Researcher: The target is putative alpha-neurotoxin RjAa16 from Rhopalurus junceus: KEGYPVDWGNCKYECMSDAYCKDLCVDRKAKSGYCYKLNWFCYCEGLPDDSPIKTNGHCRPGGRRK

The starting antibody Fv, numbered sequentially along each chain, is: VH: QVQLQESGPGLVKPSETLSLTCTVSGGSYDFSSFRWGWIRQPPGKGLEWIGSINRRGLTFYNPSLKSRVTISVDTSKNQFSLKMNSMTAADTAVYYCARGAYEDSEYNPDPVPRYFDYWGQGTLVTVSS VL: QSALTQPPSVSGAPGQRVAISCTGSSAIIEAGSYFHWYQQLPRTAPKLLIYGNDKRPSGVPDRFSGSQSGTSASLVITGLQPEDEADYFCQSWLTNVNLFVFGTGTKVTVL

The predicted pose of the binder on its target:
């Protein structure tokens, strides 16, 4: 699957470079990743089906997922 | 009611390095929820963004200043700092720290609004011999 | 050559309506960009007045309103009060270069 990788707070990863996002996405077992220049968040392609990606709701840094 | 307070020297000699610290207190329960920025305003003039740092330590700099600016964060002290090398008279300004806000939208590919919702009172930095 | 140009000054009598334009360079500002506004009272820090084109933070009176069209924005103050005498700055974020830009600033004078 593809989408924006998130942390436990449903918060996307801001970026300035494709290399940063590629490393993040590969660490999450994706096939590839890049810095999406329309919003400057990392986007991963080819993630495992159970990998967390951005869902509905706000980013809650330091909080738990619902 | 988050509060931001700048601290550092008000006078810097030409060619030296400016070092400012912003201490964040009160208000929100999560220093690491936001971006933290530095903005300056020469006397009688407009506002210029210097740079920002996010909760993961990623820095964003104004390209016109990038070669001489370093922003860092110490989340254990609720502080972030500005260092600016090679100061000149053109750098005389009031320096503000500010909290950067944005809404992390769902699947939206559109630009996320980015703005500064709380500002410190500012500190005048004069560059003079 | 600012990306966001504002009139240097505007004025109005108490109770009147004033409007402040924030004109974006179409070469630099992308259409549909978000605009934010700050009020700076004399010798004080800027304070957020409008965000996301038209939203007011808690505590900002509803006589302040904002709008956006194309690459430009407008701040309207109705029922002008003496305490509204201040400098006003628009601000946008340039998506293609990830850069914050502020407008040239407008002094509002209450007659």
């Amino acid at each position: 699957k593809e989408g924006y990788p998130v942390d436990w707070g449903n918060c996307k990863y801001e970026c300035m470079s494709d290399a940063y996002c590629k490393d993040l996405c590969v660490d999450r077992k994706a096939k590839s990743g890049y810095c999406y220049k329309l919003n400057w968040f990392c986007y991963c392609e080819g993630l495992p089906d159970d990998s967390p990606i951005k869902t509905n709701g706000h980013c809650r840094p330091g909080g738990r997922r619902k | 009611q988050v509060q931001l307070q700048e601290s550092g020297p008000g006078l810097v000699k030409p060619s030296e390095t400016l070092s400012l610290t912003c201490t964040v207190s009160g208000g929100s329960y999560d220093f690491s929820s936001f971006r933290w920025g530095w903005i300056r305003q020469p006397p009688g003039k407009g506002l210029e963004w210097i740079g920002s740092i996010n909760r993961r330590g990623l820095t964003f700099y104004n390209p016109s200043l990038k070669s001489r600016v370093t922003i860092s964060v110490d989340t254990s002290k609720n502080q972030f700092s500005l260092k600016m090398n090679s100061m000149t008279a053109a750098d005389t300004a009031v320096y503000y720290c500010a909290r950067g806000a944005y809404e992390d939208s769902e699947y939206n590919p559109d630009p996320v609004p980015r703005y500064f919702d709380y500002w410190g009172q500012g500190t005048l930095v004069t560059v003079s011999s | 050559q600012s990306a966001l140009t504002q009139p240097p000054s505007v004025s109005g009598a108490p109770g009147q309506r004033v409007a402040i334009s924030c004109t974006g360079s179409s070469a630099i500002i992308e259409a549909g960009s978000y605009f934010h506004w700050y009020q700076q009272l004399p010798r004080t820090a800027p304070k957020l007045l409008i965000y996301g084109n038209d939203k007011r933070p808690s505590g900002v009176p509803d006589r302040f309103s904002g709008s956006q069209s194309g690459t430009s924005a407008s701040l309207v103050i109705t029922g002008l009060q003496p305490e509204d005498e201040a400098d006003y700055f628009c601000q946008s974020w340039l998506t293609n270069v990830n850069l914050f830009v502020f407008g040239t600033g407008t002094k509002v004078t209450v007659l």

Modeller: Every structure and binding effect here is computed, a judgement from a predicted interface rather than a measurement.

Researcher: The first trial puts tyrosine in place of heavy Arg56 and valine in place of heavy Leu58. What happens?

Modeller: Predicted binding is essentially unchanged, so the starting design remains the parent sequence, the one to beat. Tyr56 still lies against target Tyr13 but loses arginine's salt bridge to Asp7 and hydrogen bond to the Lys12 backbone. Val58 keeps target Cys15 and adds Tyr20, which may compensate.

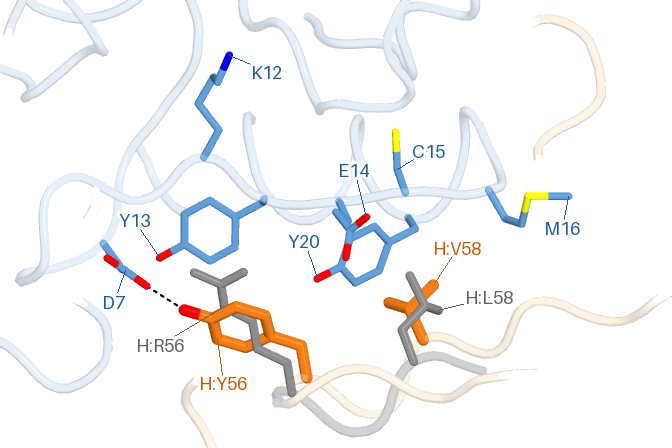
Tyrosine and valine at heavy 56 and 58 near target Asp7, Tyr13 and Cys15, with old side chains gray, new ones orange and target residues blue. Only one of the repeated predictions is pictured each time, with dashes for its possible hydrogen bonds; some don't hold up in repeat predictions, and the text doesn't count them.

Researcher: What about alanine in place of heavy Ser33, in CDR-H1?

Modeller: That is predicted to improve binding, and it enters the parent sequence. Both residues rest against target Pro61; a methyl group probably suits that nonpolar ring better than a hydroxyl does.

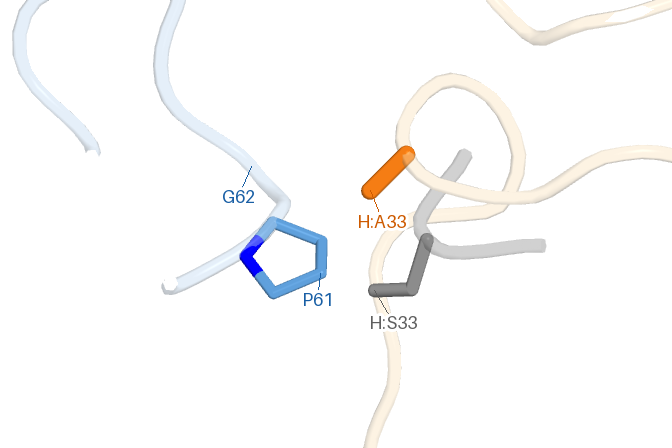
Alanine at heavy 33 beside target Pro61 and Gly62.

Researcher: And proline in place of heavy Phe60, glutamate of heavy Tyr107, glycine of heavy Asp110 and histidine of heavy Arg114?

Modeller: The variant badly underperforms in silico and cannot be placed reliably on the target. In the parent sequence, Phe60 covers target Met16, while Arg114 pairs with Glu14 and bonds to the Asn39 backbone. Removing those side chains may matter, but no single mutation can be blamed.

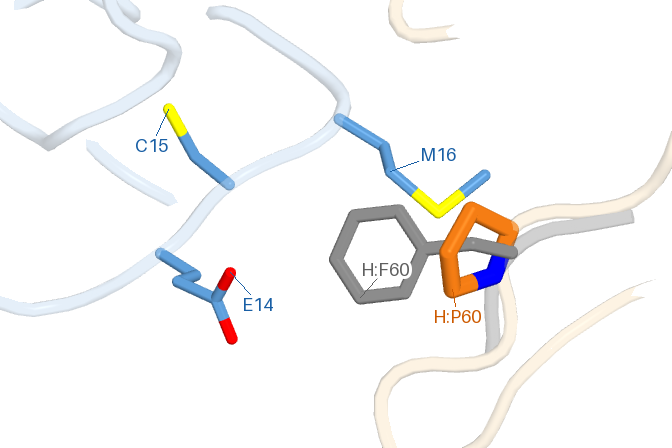
Proline at heavy 60 near target Glu14, Cys15 and Met16.

Researcher: How about glutamate in place of heavy Arg55, phenylalanine of heavy Tyr102, leucine of heavy Pro109 and tyrosine of light Asn98?

Modeller: The combination is inferior by the score. Phe102 gains contact with target Glu14 and Phe41, and Tyr98 with Glu14 and Met16. However, the salt bridges from heavy Arg55 and Arg56 to target Asp7 vanish. An acid at 55 plausibly sits poorly near that aspartate.

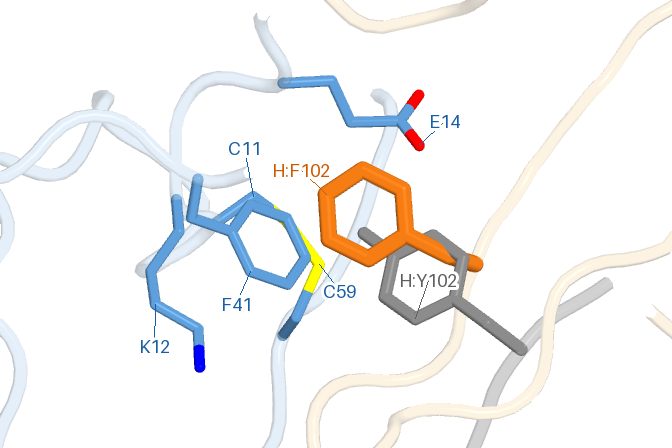
Phenylalanine at heavy 102 near target Glu14 and Phe41.

Researcher: What comes of aspartate in place of heavy Ser105, with serine in place of light Thr95?

Modeller: The score hardly moves, and neither is kept. Ser105 only grazes target Lys12 and Lys54, whereas Asp105 leans on His58. Light 95 bonds to target Trp40 through its backbone, which either residue can do.

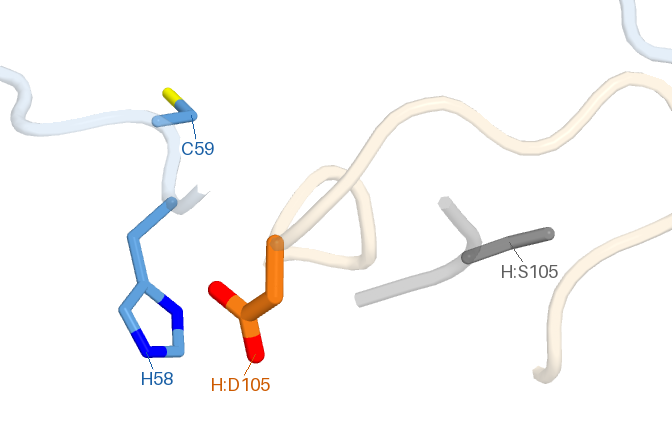
Aspartate at heavy 105 near target His58 and Cys59, with the old binder laid onto the new pose.

Researcher: And aspartate in place of both heavy Ser105 and heavy Tyr107?

Modeller: This draws level in silico, leaving the parent sequence as it is. Asp105 skims target Gly57, His58 and Cys59, and position 107 swaps a faint contact with Asn56 for one with Lys54. Neither acid finds a firm partner.

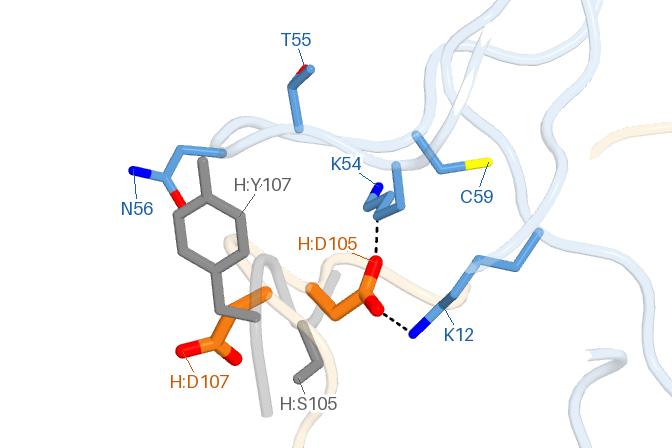
Aspartates at heavy 105 and 107 near target Lys54, Asn56 and Cys59.

Researcher: What does proline in place of heavy Ala33 do, alongside arginine in place of heavy Phe60?

Modeller: The pair is predicted to impair binding, and the modelled complex becomes uncertain. The original residues meet target Pro61 and Met16, both nonpolar. Proline could distort CDR-H1, or arginine could be a poor partner for methionine.

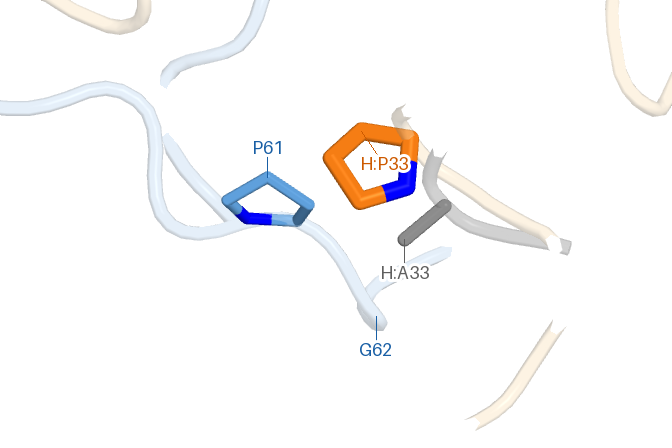
Proline at heavy 33 near target Pro61 and Gly62, laid onto the earlier design's pose.

Researcher: Now glycine in place of heavy Arg35, arginine of heavy Leu58, tryptophan of heavy Tyr107 and valine of light Thr95?

Modeller: It is far inferior by the score, with no dependable placement. Glycine cannot reproduce Arg35's salt bridge to target Glu14, and arginine brings charge where Leu58 meets target Cys15. Both are plausible causes, though neither is isolated.

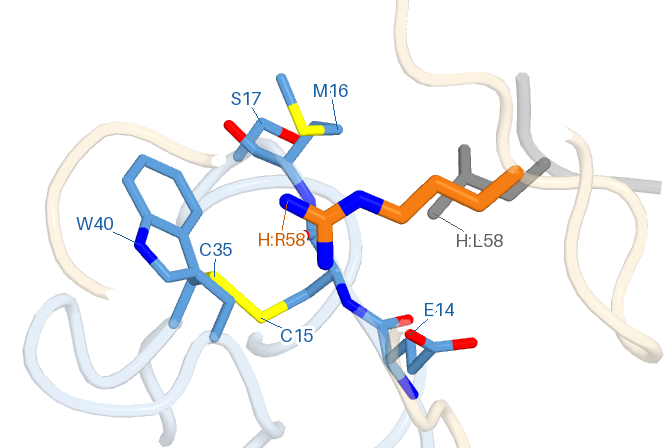
Arginine at heavy 58 near target Glu14, Cys15 and Met16, laid onto the earlier design's pose.

Researcher: What about leucine in place of heavy Gly100, with aspartate in place of heavy Ser105?

Modeller: Together they outperform the parent sequence in silico, and both are carried forward. Unlike the loosely placed serine, Asp105 hydrogen-bonds to target His58 and the Cys59 backbone, and pairs backbone to backbone with Gly57, although heavy Arg114 loses its bridge to Glu14. Position 100 stays off the target. Since Asp105 brings no gain in earlier pairings, leucine may help by shaping CDR-H3.

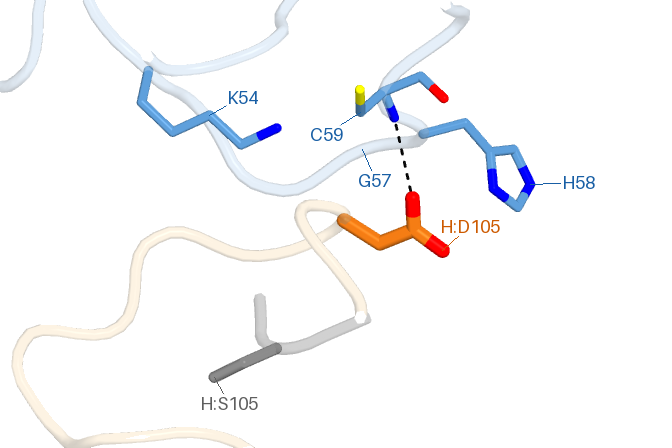
Aspartate at heavy 105 near target Gly57, His58 and Cys59, with the old binder laid onto the new pose.

Researcher: And glutamate in place of heavy Tyr102?

Modeller: Predicted binding is impaired. In the current parent sequence, Tyr102 lies against target Glu14 and hydrogen-bonds to it. Glutamate only brushes Pro61, perhaps repelled by Glu14, and heavy Asp104 loses its hydrogen bond to the target Lys12 backbone.

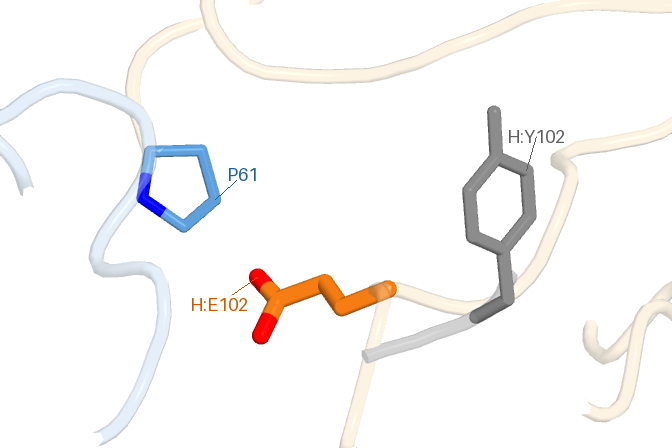
Glutamate at heavy 102 near target Pro61, with the old binder laid onto the new pose.

Researcher: How does phenylalanine in place of heavy Ala33 fare, with threonine in place of heavy Asp105?

Modeller: It underperforms in silico. Phe33 still meets target Pro61, and Thr105 keeps the backbone pairing with Gly57, but the hydrogen bonds to His58 and Cys59 disappear. That loss could explain it, as could the ring's bulk.

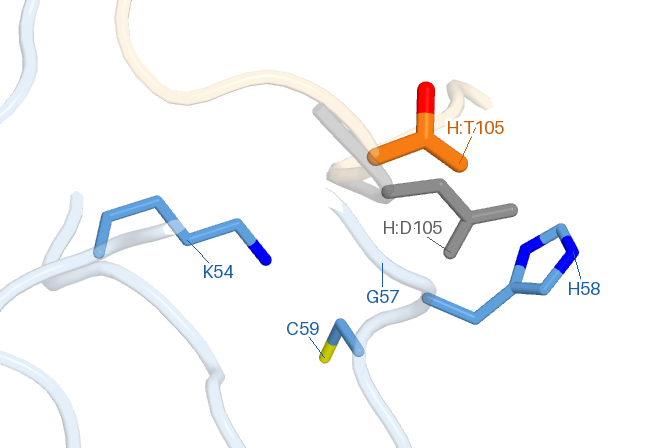
Threonine at heavy 105 near target Gly57, His58 and Cys59.

Researcher: Suppose threonine goes in place of heavy Arg35, arginine of heavy Tyr102, threonine of heavy Pro111 and glycine of heavy Arg114?

Modeller: The set is predicted to impair binding. Arg102 forms a salt bridge with target Glu14 and bonds to the Asn39 and Trp40 backbones, partly replacing both lost arginines. Yet positions 111 and 114 disengage, and heavy Asp105 loses target Gly57. Relocating the charge apparently does not offset the losses.

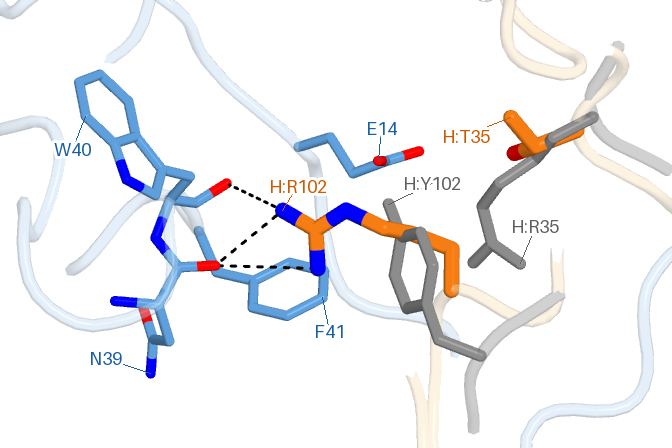
Arginine at heavy 102 and threonine at heavy 35 near target Glu14, Asn39 and Trp40.

Researcher: What about asparagine in place of heavy Arg56, alone?

Modeller: That is predicted to impair binding severely. Arg56 pairs with target Asp7, bonds to the Cys11 and Lys12 backbones and lies along Tyr13. Asparagine bonds to Tyr20 instead, and heavy Arg55 only partly fills in. Since tyrosine is tolerated in the first trial, reach and contact with Tyr13 may matter alongside charge.

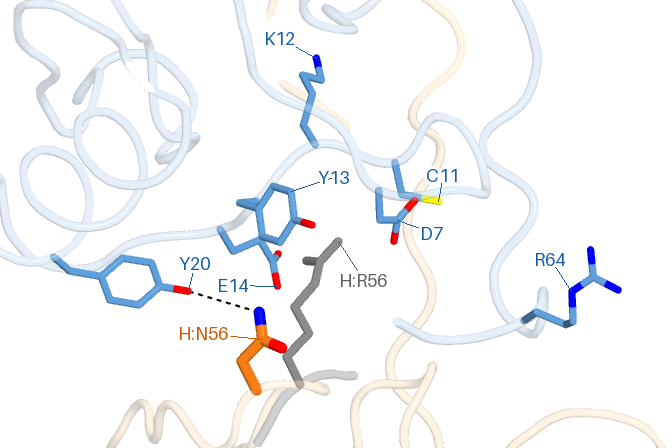
Asparagine at heavy 56 near target Asp7, Tyr13 and Tyr20.

Researcher: And alanine in place of heavy Asp105?

Modeller: Alanine is inferior by the score. It just skirts target Lys54 and Gly57, and the hydrogen bonds to Gly57, His58 and Cys59 all go. This single mutation suggests the carboxylate helps anchor the loop in this parent sequence.

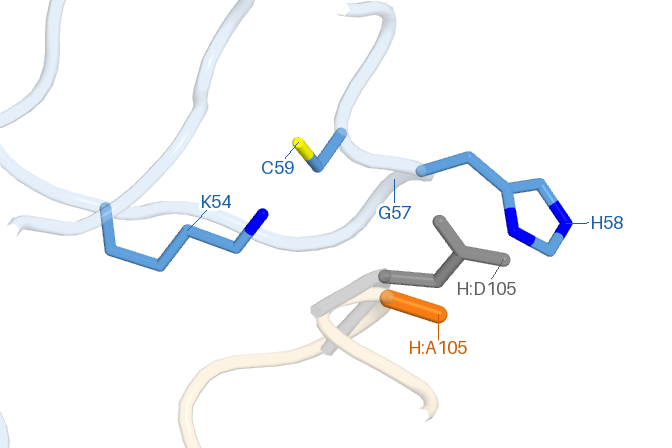
Alanine at heavy 105 near target Lys54, Gly57 and His58.

Researcher: What of glutamine in place of heavy Asp105, lysine of heavy Asp110, phenylalanine of heavy Pro111 and methionine of heavy Arg114?

Modeller: These underperform by a wide margin in silico, leaving no trustworthy complex to inspect. They remove the carboxylate by target His58 and the arginine bonded to Asn39, and alter marginal contacts with Leu38 and Asn39. The whole CDR-H3 loop may be unsettled.

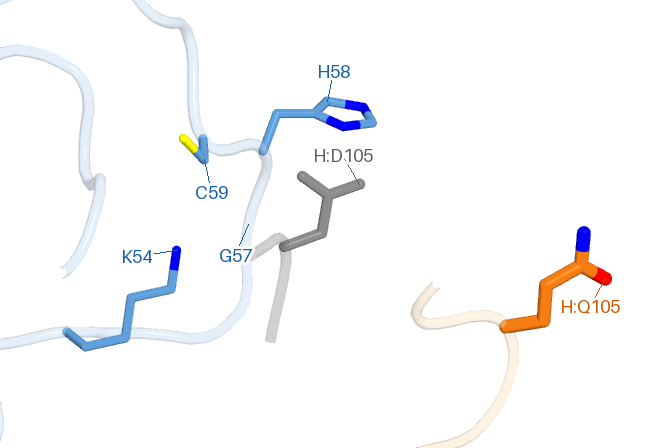
Glutamine at heavy 105 near target Gly57, His58 and Cys59, laid onto the earlier design's pose.

Researcher: How about aspartate in place of both heavy Glu106 and heavy Tyr107, lysine of light Ile28 and serine of light Thr95?

Modeller: This variant is superior by the score and becomes the parent sequence. Asp106 retains the backbone bond to target Lys12. Asp107 stays against Tyr4 and Lys54, where negative charge may suit, but drops a backbone bond to Asn56. Ser95 adds target Leu38, heavy Pro109 gains Tyr36, and light 28 remains away from the target. The contacts do not single out a cause.

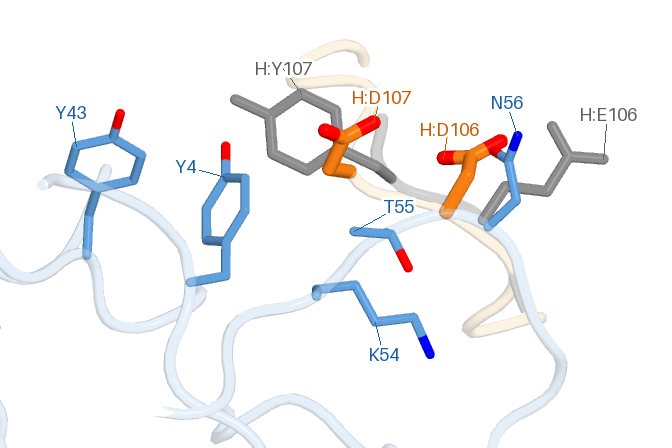
Aspartates at heavy 106 and 107 near target Tyr4, Lys54 and Asn56.

Researcher: And glutamine in place of heavy Asp30, methionine of heavy Arg56, tyrosine of heavy Phe60 and tryptophan of light Ser95?

Modeller: Predicted binding is heavily impaired. Met56 keeps target Tyr13 but forfeits arginine's salt bridges to Asp7 and Glu14 and its bonds to the Cys11 and Lys12 backbones. That seems the likeliest cause, though it is not isolated. Tyr60 adds a bond to the target Cys15 backbone, Trp95 preserves serine's contacts, and Gln30 loses a slight touch on Gly62.

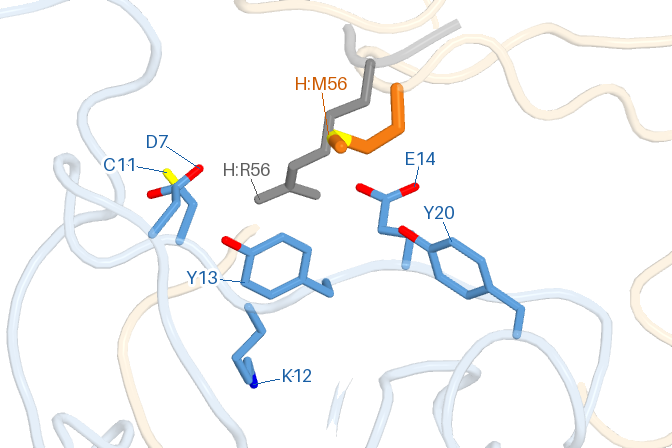
Methionine at heavy 56 near target Asp7, Tyr13 and Glu14.

Researcher: Which design comes out best overall?

Modeller: The one carrying heavy Ala33, Leu100, Asp105, Asp106 and Asp107 with light Lys28 and Ser95. It far outperforms the start in silico, with a confidently predicted interface: VH: QVQLQESGPGLVKPSETLSLTCTVSGGSYDFSAFRWGWIRQPPGKGLEWIGSINRRGLTFYNPSLKSRVTISVDTSKNQFSLKMNSMTAADTAVYYCARLAYEDDDDNPDPVPRYFDYWGQGTLVTVSS VL: QSALTQPPSVSGAPGQRVAISCTGSSAKIEAGSYFHWYQQLPRTAPKLLIYGNDKRPSGVPDRFSGSQSGTSASLVITGLQPEDEADYFCQSWLSNVNLFVFGTGTKVTVL

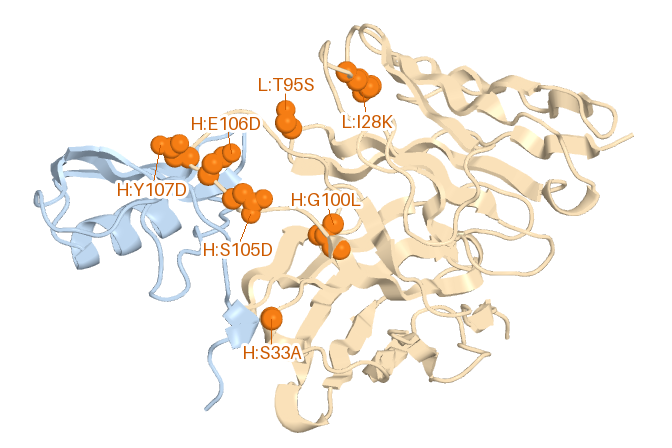
The final complex, with the target pale blue, the binder pale orange and side chains that differ from the start as orange spheres.

Researcher: So what does this target want from a binder?

Modeller: The predictions favor arginines at heavy 35, 55 and 56 facing target Asp7 and Glu14, with heavy Asn54 and Tyr102 hydrogen-bonding to Glu14. CDR-H3 does best with acids: heavy Asp104 between target Lys12 and Lys54, and Asp105 at His58, supported by Leu100.

Nonpolar contacts complete the site: a small heavy Ala33 on target Pro61, heavy Leu58 and Phe60 on Cys15 and Met16, and light Trp93 on Trp40. Light 95 bonds through its backbone and accepts serine or threonine.

The clearest things to avoid are asparagine at heavy 56, glutamate at heavy 102 and alanine at heavy 105. Less certainly, because the mutations come in groups, the predictions also discourage removing heavy Arg35, Arg55 or Arg114, or putting charge at heavy 58 or 60.